# Engineering a nanobody against a sigma-70 region 2 protein

The target was an RNA polymerase sigma-70 region 2 domain-containing protein from unclassified Gemmatimonadota.

Target sequence: MTQPLTPDACLVERMAAGDRGAGQELAERHRLSVYARVYAMLIDPGAAEQVVVQTFDQAWRSAREFKASAASPLAWLVGIARGLAERRKRWMARSDSPIEPPRS

Starting nanobody, numbered sequentially along its chain: QVQLVESGGGMVQPGGSLRLSCAASGFTLSGSLMHWVRRAPGKGPEWVSTILDSDGFISYADSVEGRFTISRDNAKNTLYLQMNSLKPEDTALYYCAKVVFTRSGTPTPYWGQGTQVTVSS

Predicted complex (target, then binder):
């Protein structure tokens, strides 16, 4: 019997039950998708990386609150990430020197 | 290993169009996170557009939205940027970039050498 890829919603349910492996699998599966969206908001690789880490940390802590009827797991992760990125963007604009990618 | 070669730049008048190409080798473009970034003379880099083919995500900077279109041809392993309604402020060296996560989770960009776009009357 071939086993299909574990559905994202199943991974989130396992996370809510304390399964760290499910959390790692969800992160491996979606961190590039989350990073792309955060990078488009922040235009700063380091800041985007930090928000991605925070996103999956928050997802882990709030997995019991996930409601599959309201959103897909990716939409849920992106919602978390956008909130964190918006907070980060306001902080950066208030007090930073510009952070730029290295010149080539 | 990873190589990105941009082409298709040149001189155009305001209102004109160009299509940039980014030929990729050493990796499969499908499933990769790709950017277009530009650097105008005397300025820092400005992000232009992102595509992540695996989930259909495409995004554009406000300054180019509605005028530029990012796309890819997976059979040719080539990324494109169609630029319409070009303005003098679009003058820049345009780079494509691939972002990968290392095993430690650090996003690492790989850049091409760029192709020059000059918009002037």
């Amino acid at each position: 019997m071939t086993q299909p890829l574990t559905p994202d919603a199943c991974l989130v349910e396992r996370m809510a039950a304390g399964d760290r492996g499910a959390g790692q699998e969800l992160a491996e599966r979606h961190r590039l998708s989350v990073y792309a969206r955060v990078y488009a908001m922040l235009i700063d690789p380091g800041a985007a990386e930090q928000v991605v880490v925070q996103t999956f940390d928050q997802a882990w802590r709030s997995a019991r609150e996930f409601k599959a009827s309201a959103a897909s797991p990716l939409a849920w992760l992106v919602g978390i990430a956008r909130g964190l990125a918006e907070r980060r963007k306001r902080w950066m604009a208030r007090s930073d020197s510009p952070i730029e990618p290295p010149r080539s | 290993q990873v190589q990105l070669v941009e082409s298709g730049g040149g001189m155009v008048q305001p209102g004109g169009s160009l299509r940039l190409s980014c030929a990729a080798s050493g990796f499969t473009l499908s499933g990769s996170l790709m950017h277009w970034v530009r650097r105008a003379p005397g300025k820092g880099p400005e992000w232009v557009s992102t595509i992540l083919d695996s989930d259909g995500f495409i995004s554009y900077a406000d300054s180019v939205e509605g005028r530029f279109t990012i796309s890819r041809d997976n059979a040719k392993n080539t990324l494109y940027l169609q630029m319409n309604s070009l303005k003098p402020e679009d003058t820049a060296l345009y780079y494509c970039a691939k972002v990968v996560f290392t095993r430690s989770g650090t996003p690492t960009p790989y850049w091409g050498q760029g192709t020059q776009v000059t918009v002037s009357s």

All structures and outcomes described here were computed, by predicting each complex and assessing its interface, rather than measured.

## The CDR loops and the target's helices

The first design carried F101->M in CDR3 and ranked higher than the starting nanobody. The phenylalanine had rested against target R31, L32 and Y35, and methionine kept L32 and Y35. Elsewhere, the backbone of binder T102 gained a hydrogen bond to target R31, binder T106 bonded to target E49, and framework P45 met target P98. A flexible side chain may have let the loop settle more comfortably. This design became the template, the best design so far, on which further mutations were made.

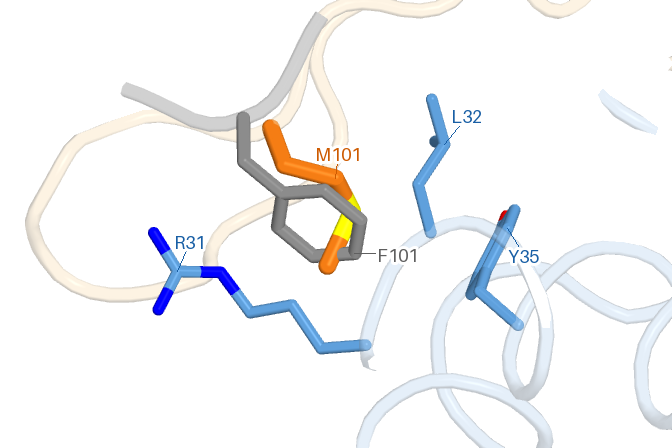
F101->M beside target R31, L32 and Y35, with the old side chain in gray, the new one in orange and target residues in blue. Here and below, any dashes link polar atoms that lie close in one sampled model; only those that persist from model to model count as bonds in the text.

With F57->E in CDR2, predicted binding was far weaker. The ring had covered target A36, R37 and A40, whereas the mutant could not be placed reliably on the target. Although glutamate might in principle pair with R37, a charged group is probably a poor partner for the flanking alanines.

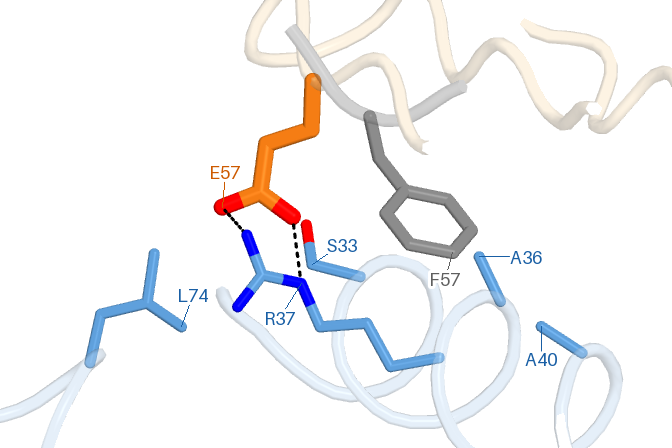
F57->E with target S33, A36, R37, A40 and L74.

The mutation L52->I, also in CDR2, ranked lower than the template. Leucine had touched target L32, S33 and A36, but isoleucine kept only L32, and binder H35 lost target I99. A new hydrogen bond from binder S54 to target S33 and contact between binder D55 and target L74 did not compensate. Even side chains of equal volume can pack differently.

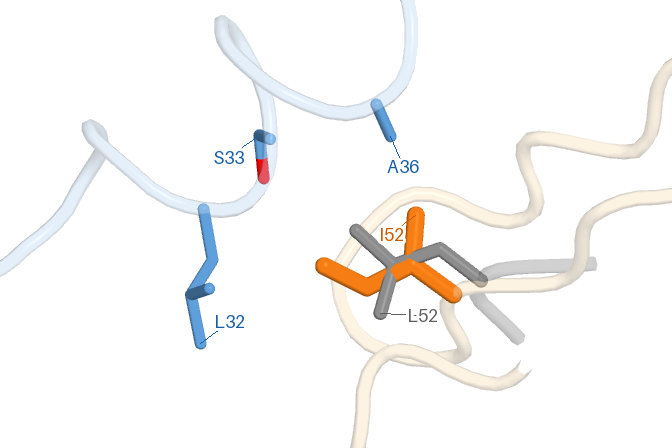
L52->I with target L32, S33 and A36.

In CDR3, T106->W made predicted binding much weaker. Threonine had donated a hydrogen bond to target E49, and no dependable model of the complex emerged with tryptophan. Exchanging a small hydroxyl for a bulky ring may have been unsuitable beside this acidic residue.

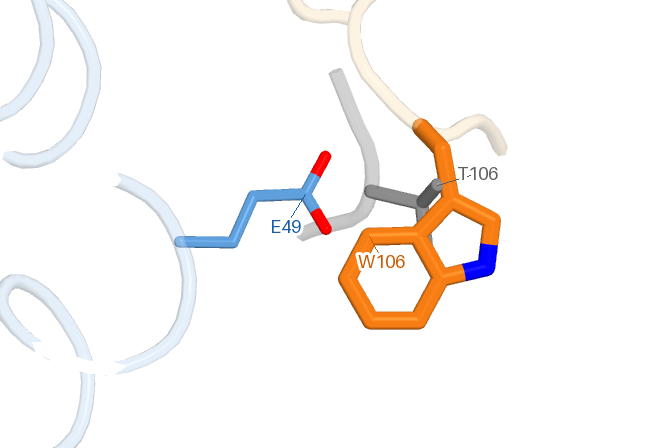
T106->W beside target E49.

The CDR1 mutation L33->W ranked far lower. Leucine had nestled among target L32, Y35 and A36, a largely hydrophobic patch on one side of a helix. The mutant's position on the target was uncertain, so crowding by the larger indole was only a plausible explanation.

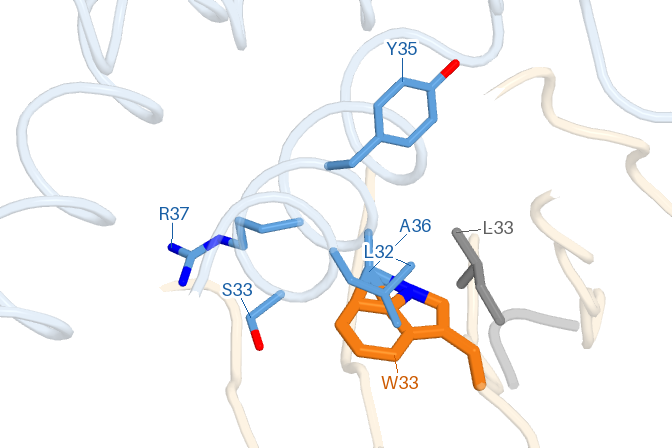
L33->W with target L32, S33, Y35, A36 and R37.

Combining T102->W and T106->K in CDR3 gave weaker predicted binding. In the template, the T102 backbone had hydrogen-bonded to target R31, and T106 to target E49. Both replacements only grazed those partners, so lysine formed no salt bridge despite its complementary charge. The lost bonds may explain the decline, but the effects of the mutations could not be separated.

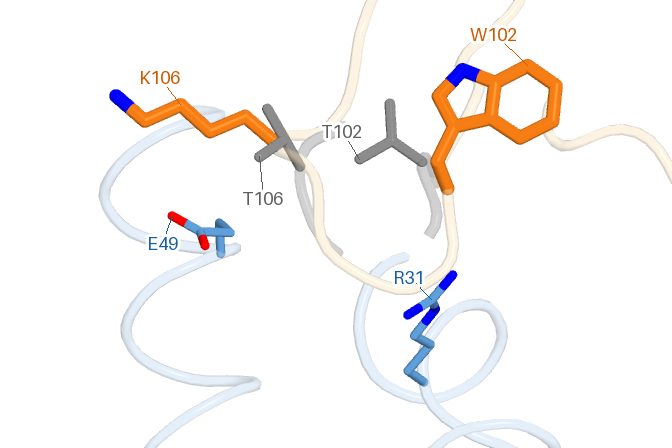
T102->W and T106->K with target R31 and E49.

The next design paired G105->L with T106->K and ranked higher. Glycine had scarcely reached target R31 and E49, whereas leucine lay against target R31, V52 and V53. Lysine packed against E49 in place of threonine's hydrogen bond. The backbone bond to R31 shifted from binder T102 to M101, and framework R39 lost its hydrogen bond to the backbone of target P101. Covering the valines with a hydrophobic side chain was a likely benefit, although neither mutation was tested alone. Both joined M101 in the template.

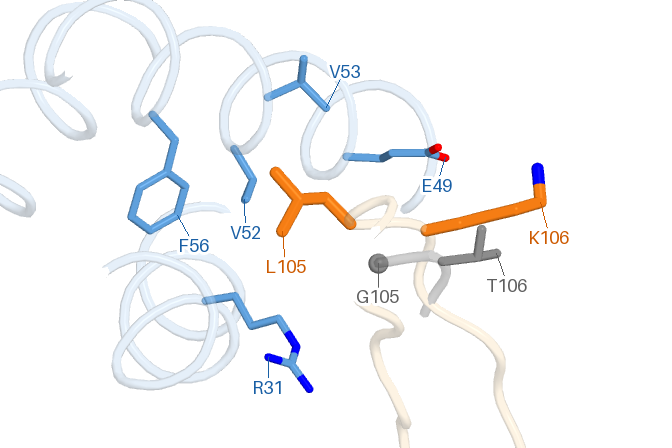
G105->L and T106->K with target R31, E49, V52, V53 and F56.

## The helical face around target L32 and A36

Together, G31->Y and L33->V in CDR1 ranked far below the new template. Binder G31 had only skimmed target L32, while binder L33 had fitted against target L32, Y35 and A36. The mutant had no convincing binding orientation. Tyrosine might have lacked room, valine might have been too short, or both.

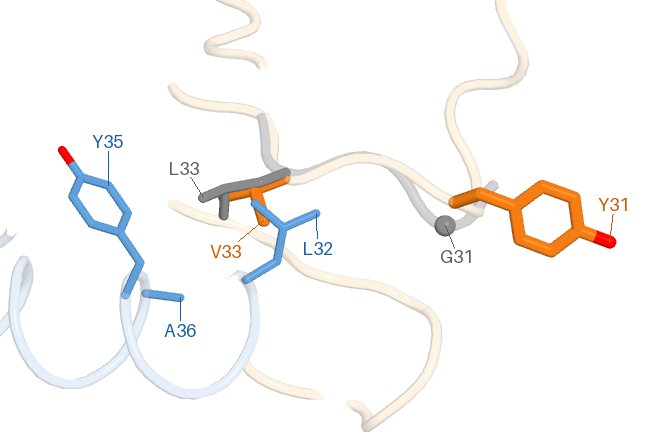
G31->Y and L33->V, overlaid on the template's pose, with target L32, Y35 and A36.

Enlarging the CDR2 ring through F57->W left predicted binding far weaker. Tryptophan retained target A36 and R37 but lost A40. Framework W47 also parted from target Y39, and binder M101 lost its backbone bond to target R31. These scattered losses suggested that the larger ring had shifted how the nanobody sat on the helix.

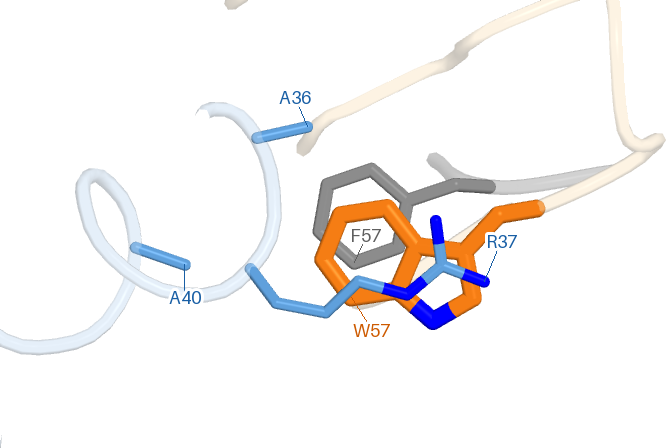
F57->W with target A36, R37 and A40.

The design with V99->L, near the base of CDR3, ranked much lower. Valine had made only marginal contact with target L32 and Y35. Leucine packed against Y35, while binder L52 gained target A36 and binder P107 gained target P45. The contacts did not explain the result: added packing is no guarantee of a better interface.

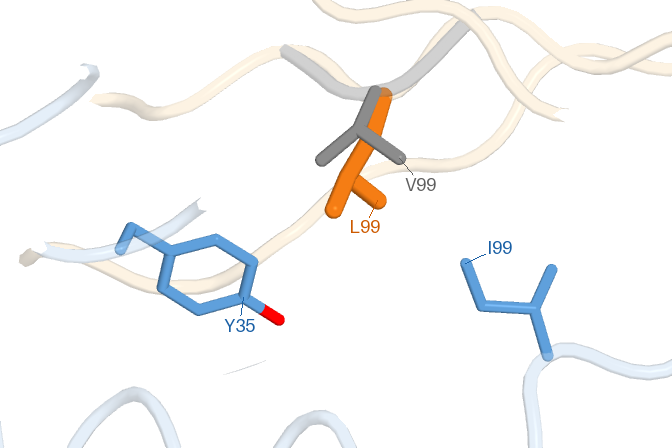
V99->L with target Y35 and I99, showing the template overlaid on the mutant's pose.

Predicted binding was far weaker when L52->D in CDR2 was combined with L105->F in CDR3. Binder L52 had contacted target L32 and S33, and binder L105 had covered target R31, V52 and V53. No trustworthy arrangement was found for the mutant. Either a charge beside L32 or a rigid ring against the valines could have been responsible.

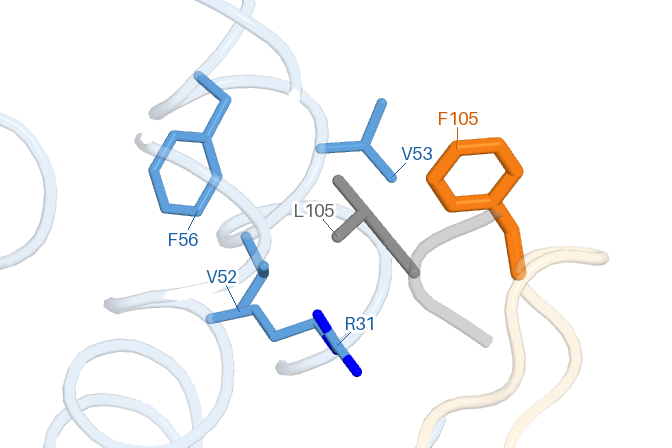
L105->F, overlaid on the template's pose, with target R31, V52, V53 and F56.

Another pairing across these loops, L52->T with T102->E, ranked far lower. Threonine gave up leucine's packing against target L32 and S33 and only brushed A36, although binder S54 gained a hydrogen bond to S33. Glutamate, like the threonine before it, hardly touched target R31. The design thus appeared to lose packing while adding a charge that found no partner, though each mutation's share was unknown.

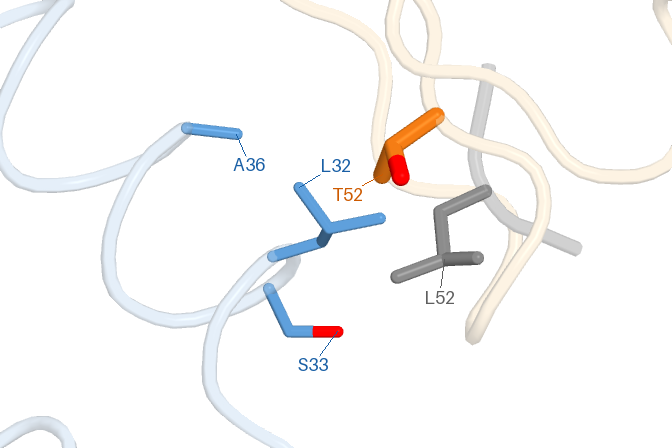
L52->T with target L32, S33 and A36.

## CDR3 near target E49 and the neighboring loops

The CDR3 mutation P107->T strengthened predicted binding. Proline had packed against target Y35 and E49. Threonine preserved that packing and added backbone and side-chain hydrogen bonds to E49. Proline has neither an amide hydrogen nor a hydroxyl, so supplying these donors probably suited the carboxylate. Binder M101 also reached target V52, and the bonds from binder T102 to target R31 and from framework R39 to the backbone of target P101 returned. The template now included T107.

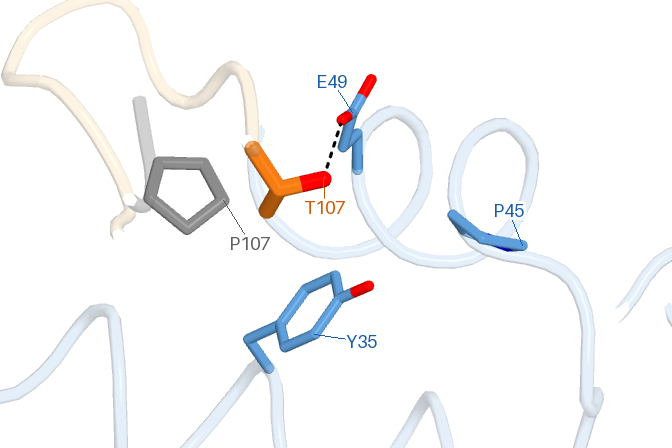
P107->T with target Y35, P45 and E49.

In CDR2, F57->Y ranked about level with this template and was not kept. Tyrosine held target A36 and R37 but not A40, and framework R39 lost its bond to target P101. Since tryptophan had also lost A40 and fared far worse, a ring of phenylalanine's size seemed more important than that particular contact.

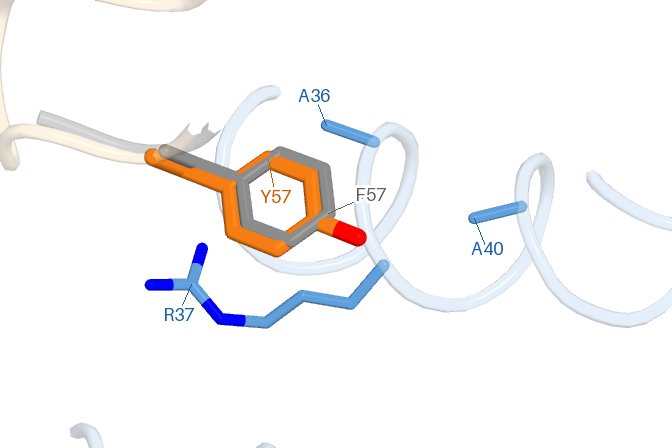
F57->Y with target A36, R37 and A40.

Predicted binding was essentially unchanged by L52->V, and the template retained leucine. Packing against target L32 and S33 gave way to slight contact with those residues and A36, while binder S54 bonded to S33 and binder D55 met target L74. Isoleucine had made the same gains on an earlier template yet ranked lower, so the contacts did not show why valine was tolerated.

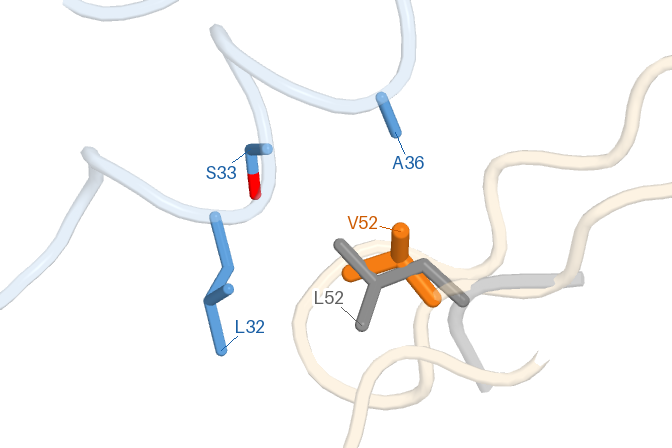
L52->V with target L32, S33 and A36.

A design carrying L33->F in CDR1 and R103->H in CDR3 ranked far lower. Leucine had occupied the patch formed by target L32, Y35 and A36, and binder R103 had made a salt bridge with target E28. The mutant complex could not be modelled with confidence. Phenylalanine may have crowded the patch, and histidine, shorter than arginine and mostly neutral, may have failed to sustain the bridge.

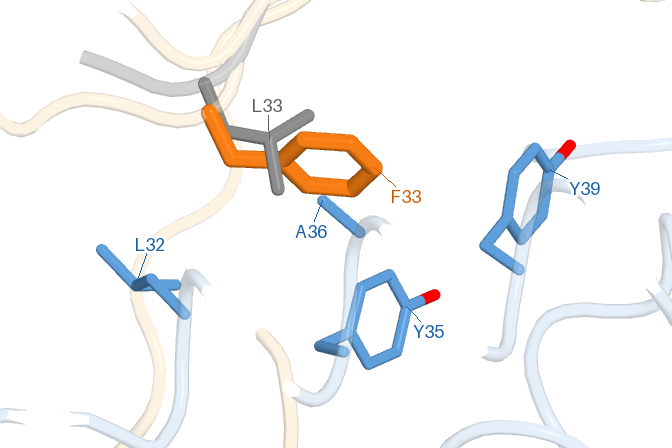
L33->F with target L32, Y35, A36 and Y39.

The CDR2 mutation T50->Q left the ranking about the same and was not carried forward. Threonine had barely reached target Y39, whereas the longer glutamine packed against target A36 and hydrogen-bonded to its backbone. Binder M101 also gained target E49. However, framework R39 lost its bond to target P101, and framework P45 and W47 lost target E100 and A40, respectively. The gains and losses apparently cancelled.

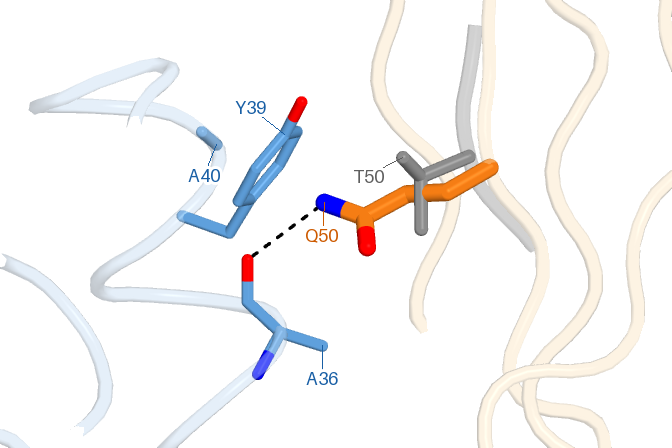
T50->Q with target A36, Y39 and A40.

With L105->V and T107->I together in CDR3, predicted binding was weaker. Valine kept target V52 and V53 but exchanged R31 for E49. Isoleucine packed against target Y35, P45, E49 and I99 and kept the backbone bond to E49, but could not replace the bond made by threonine's hydroxyl. Binder M101 lost both its backbone bond to R31 and its contact with V52. These losses probably outweighed the broader packing, though neither mutation was isolated.

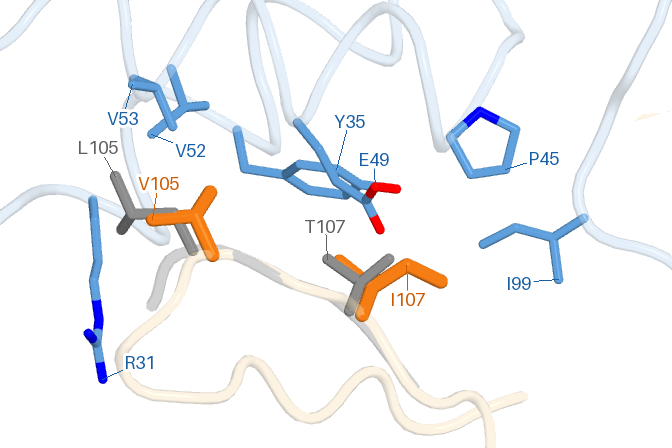
L105->V and T107->I with target R31, Y35, P45, E49, V52, V53 and I99.

## The whole interface

The best design combined F101->M, G105->L, T106->K and P107->T, all in CDR3. It ranked far higher than the starting nanobody, and its interface was predicted with confidence.

Final sequence: QVQLVESGGGMVQPGGSLRLSCAASGFTLSGSLMHWVRRAPGKGPEWVSTILDSDGFISYADSVEGRFTISRDNAKNTLYLQMNSLKPEDTALYYCAKVVMTRSLKTTPYWGQGTQVTVSS

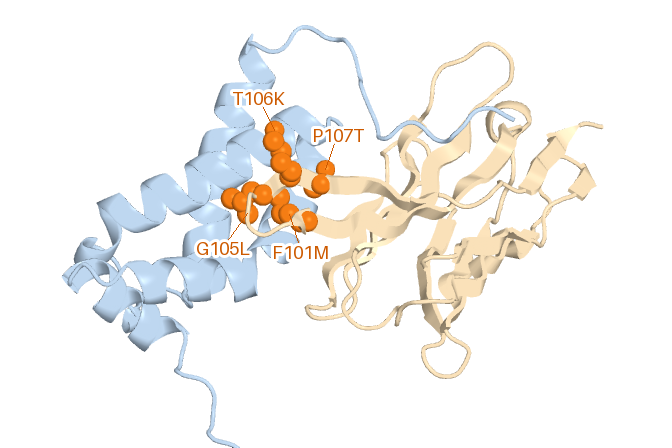
The final complex, with the target in pale blue, the binder in pale orange and side chains that differ from the start as orange spheres.

The predictions favored a CDR3 that mixed aliphatic packing with well-placed polar groups. Flexible M101 lay against target R31, L32, Y35 and V52, and L105 covered target R31, V52 and V53. Target E49 accepted hydrogen bonds from binder T107 and, in the final model, formed a salt bridge with binder K106. Binder R103 paired with target E28, while the backbone of binder residues 101 and 102 held target R31.

Along the target helix from L32 to A40, the predictions favored leucine at binder position 33, leucine or valine at 52, and phenylalanine or tyrosine at 57, with binder D55 engaging target S33 and R37. The framework, never mutated, extended the interface: W47 met target Y39, A40 and I43, and binder V37, R39, P45, Y95 and W111 lined the target loop from P98 to P102.

The models disfavored tryptophan at binder positions 33, 57 and 106, glutamate at 57, isoleucine at 52 and leucine at 99. Paired mutations also ranked lower when they replaced binder L33 or T102, made position 52 polar, or removed the hydroxyl at 107. Overall, the predictions favored moderately sized hydrophobic side chains on the target's helical faces and hydrogen-bond donors beside its E49.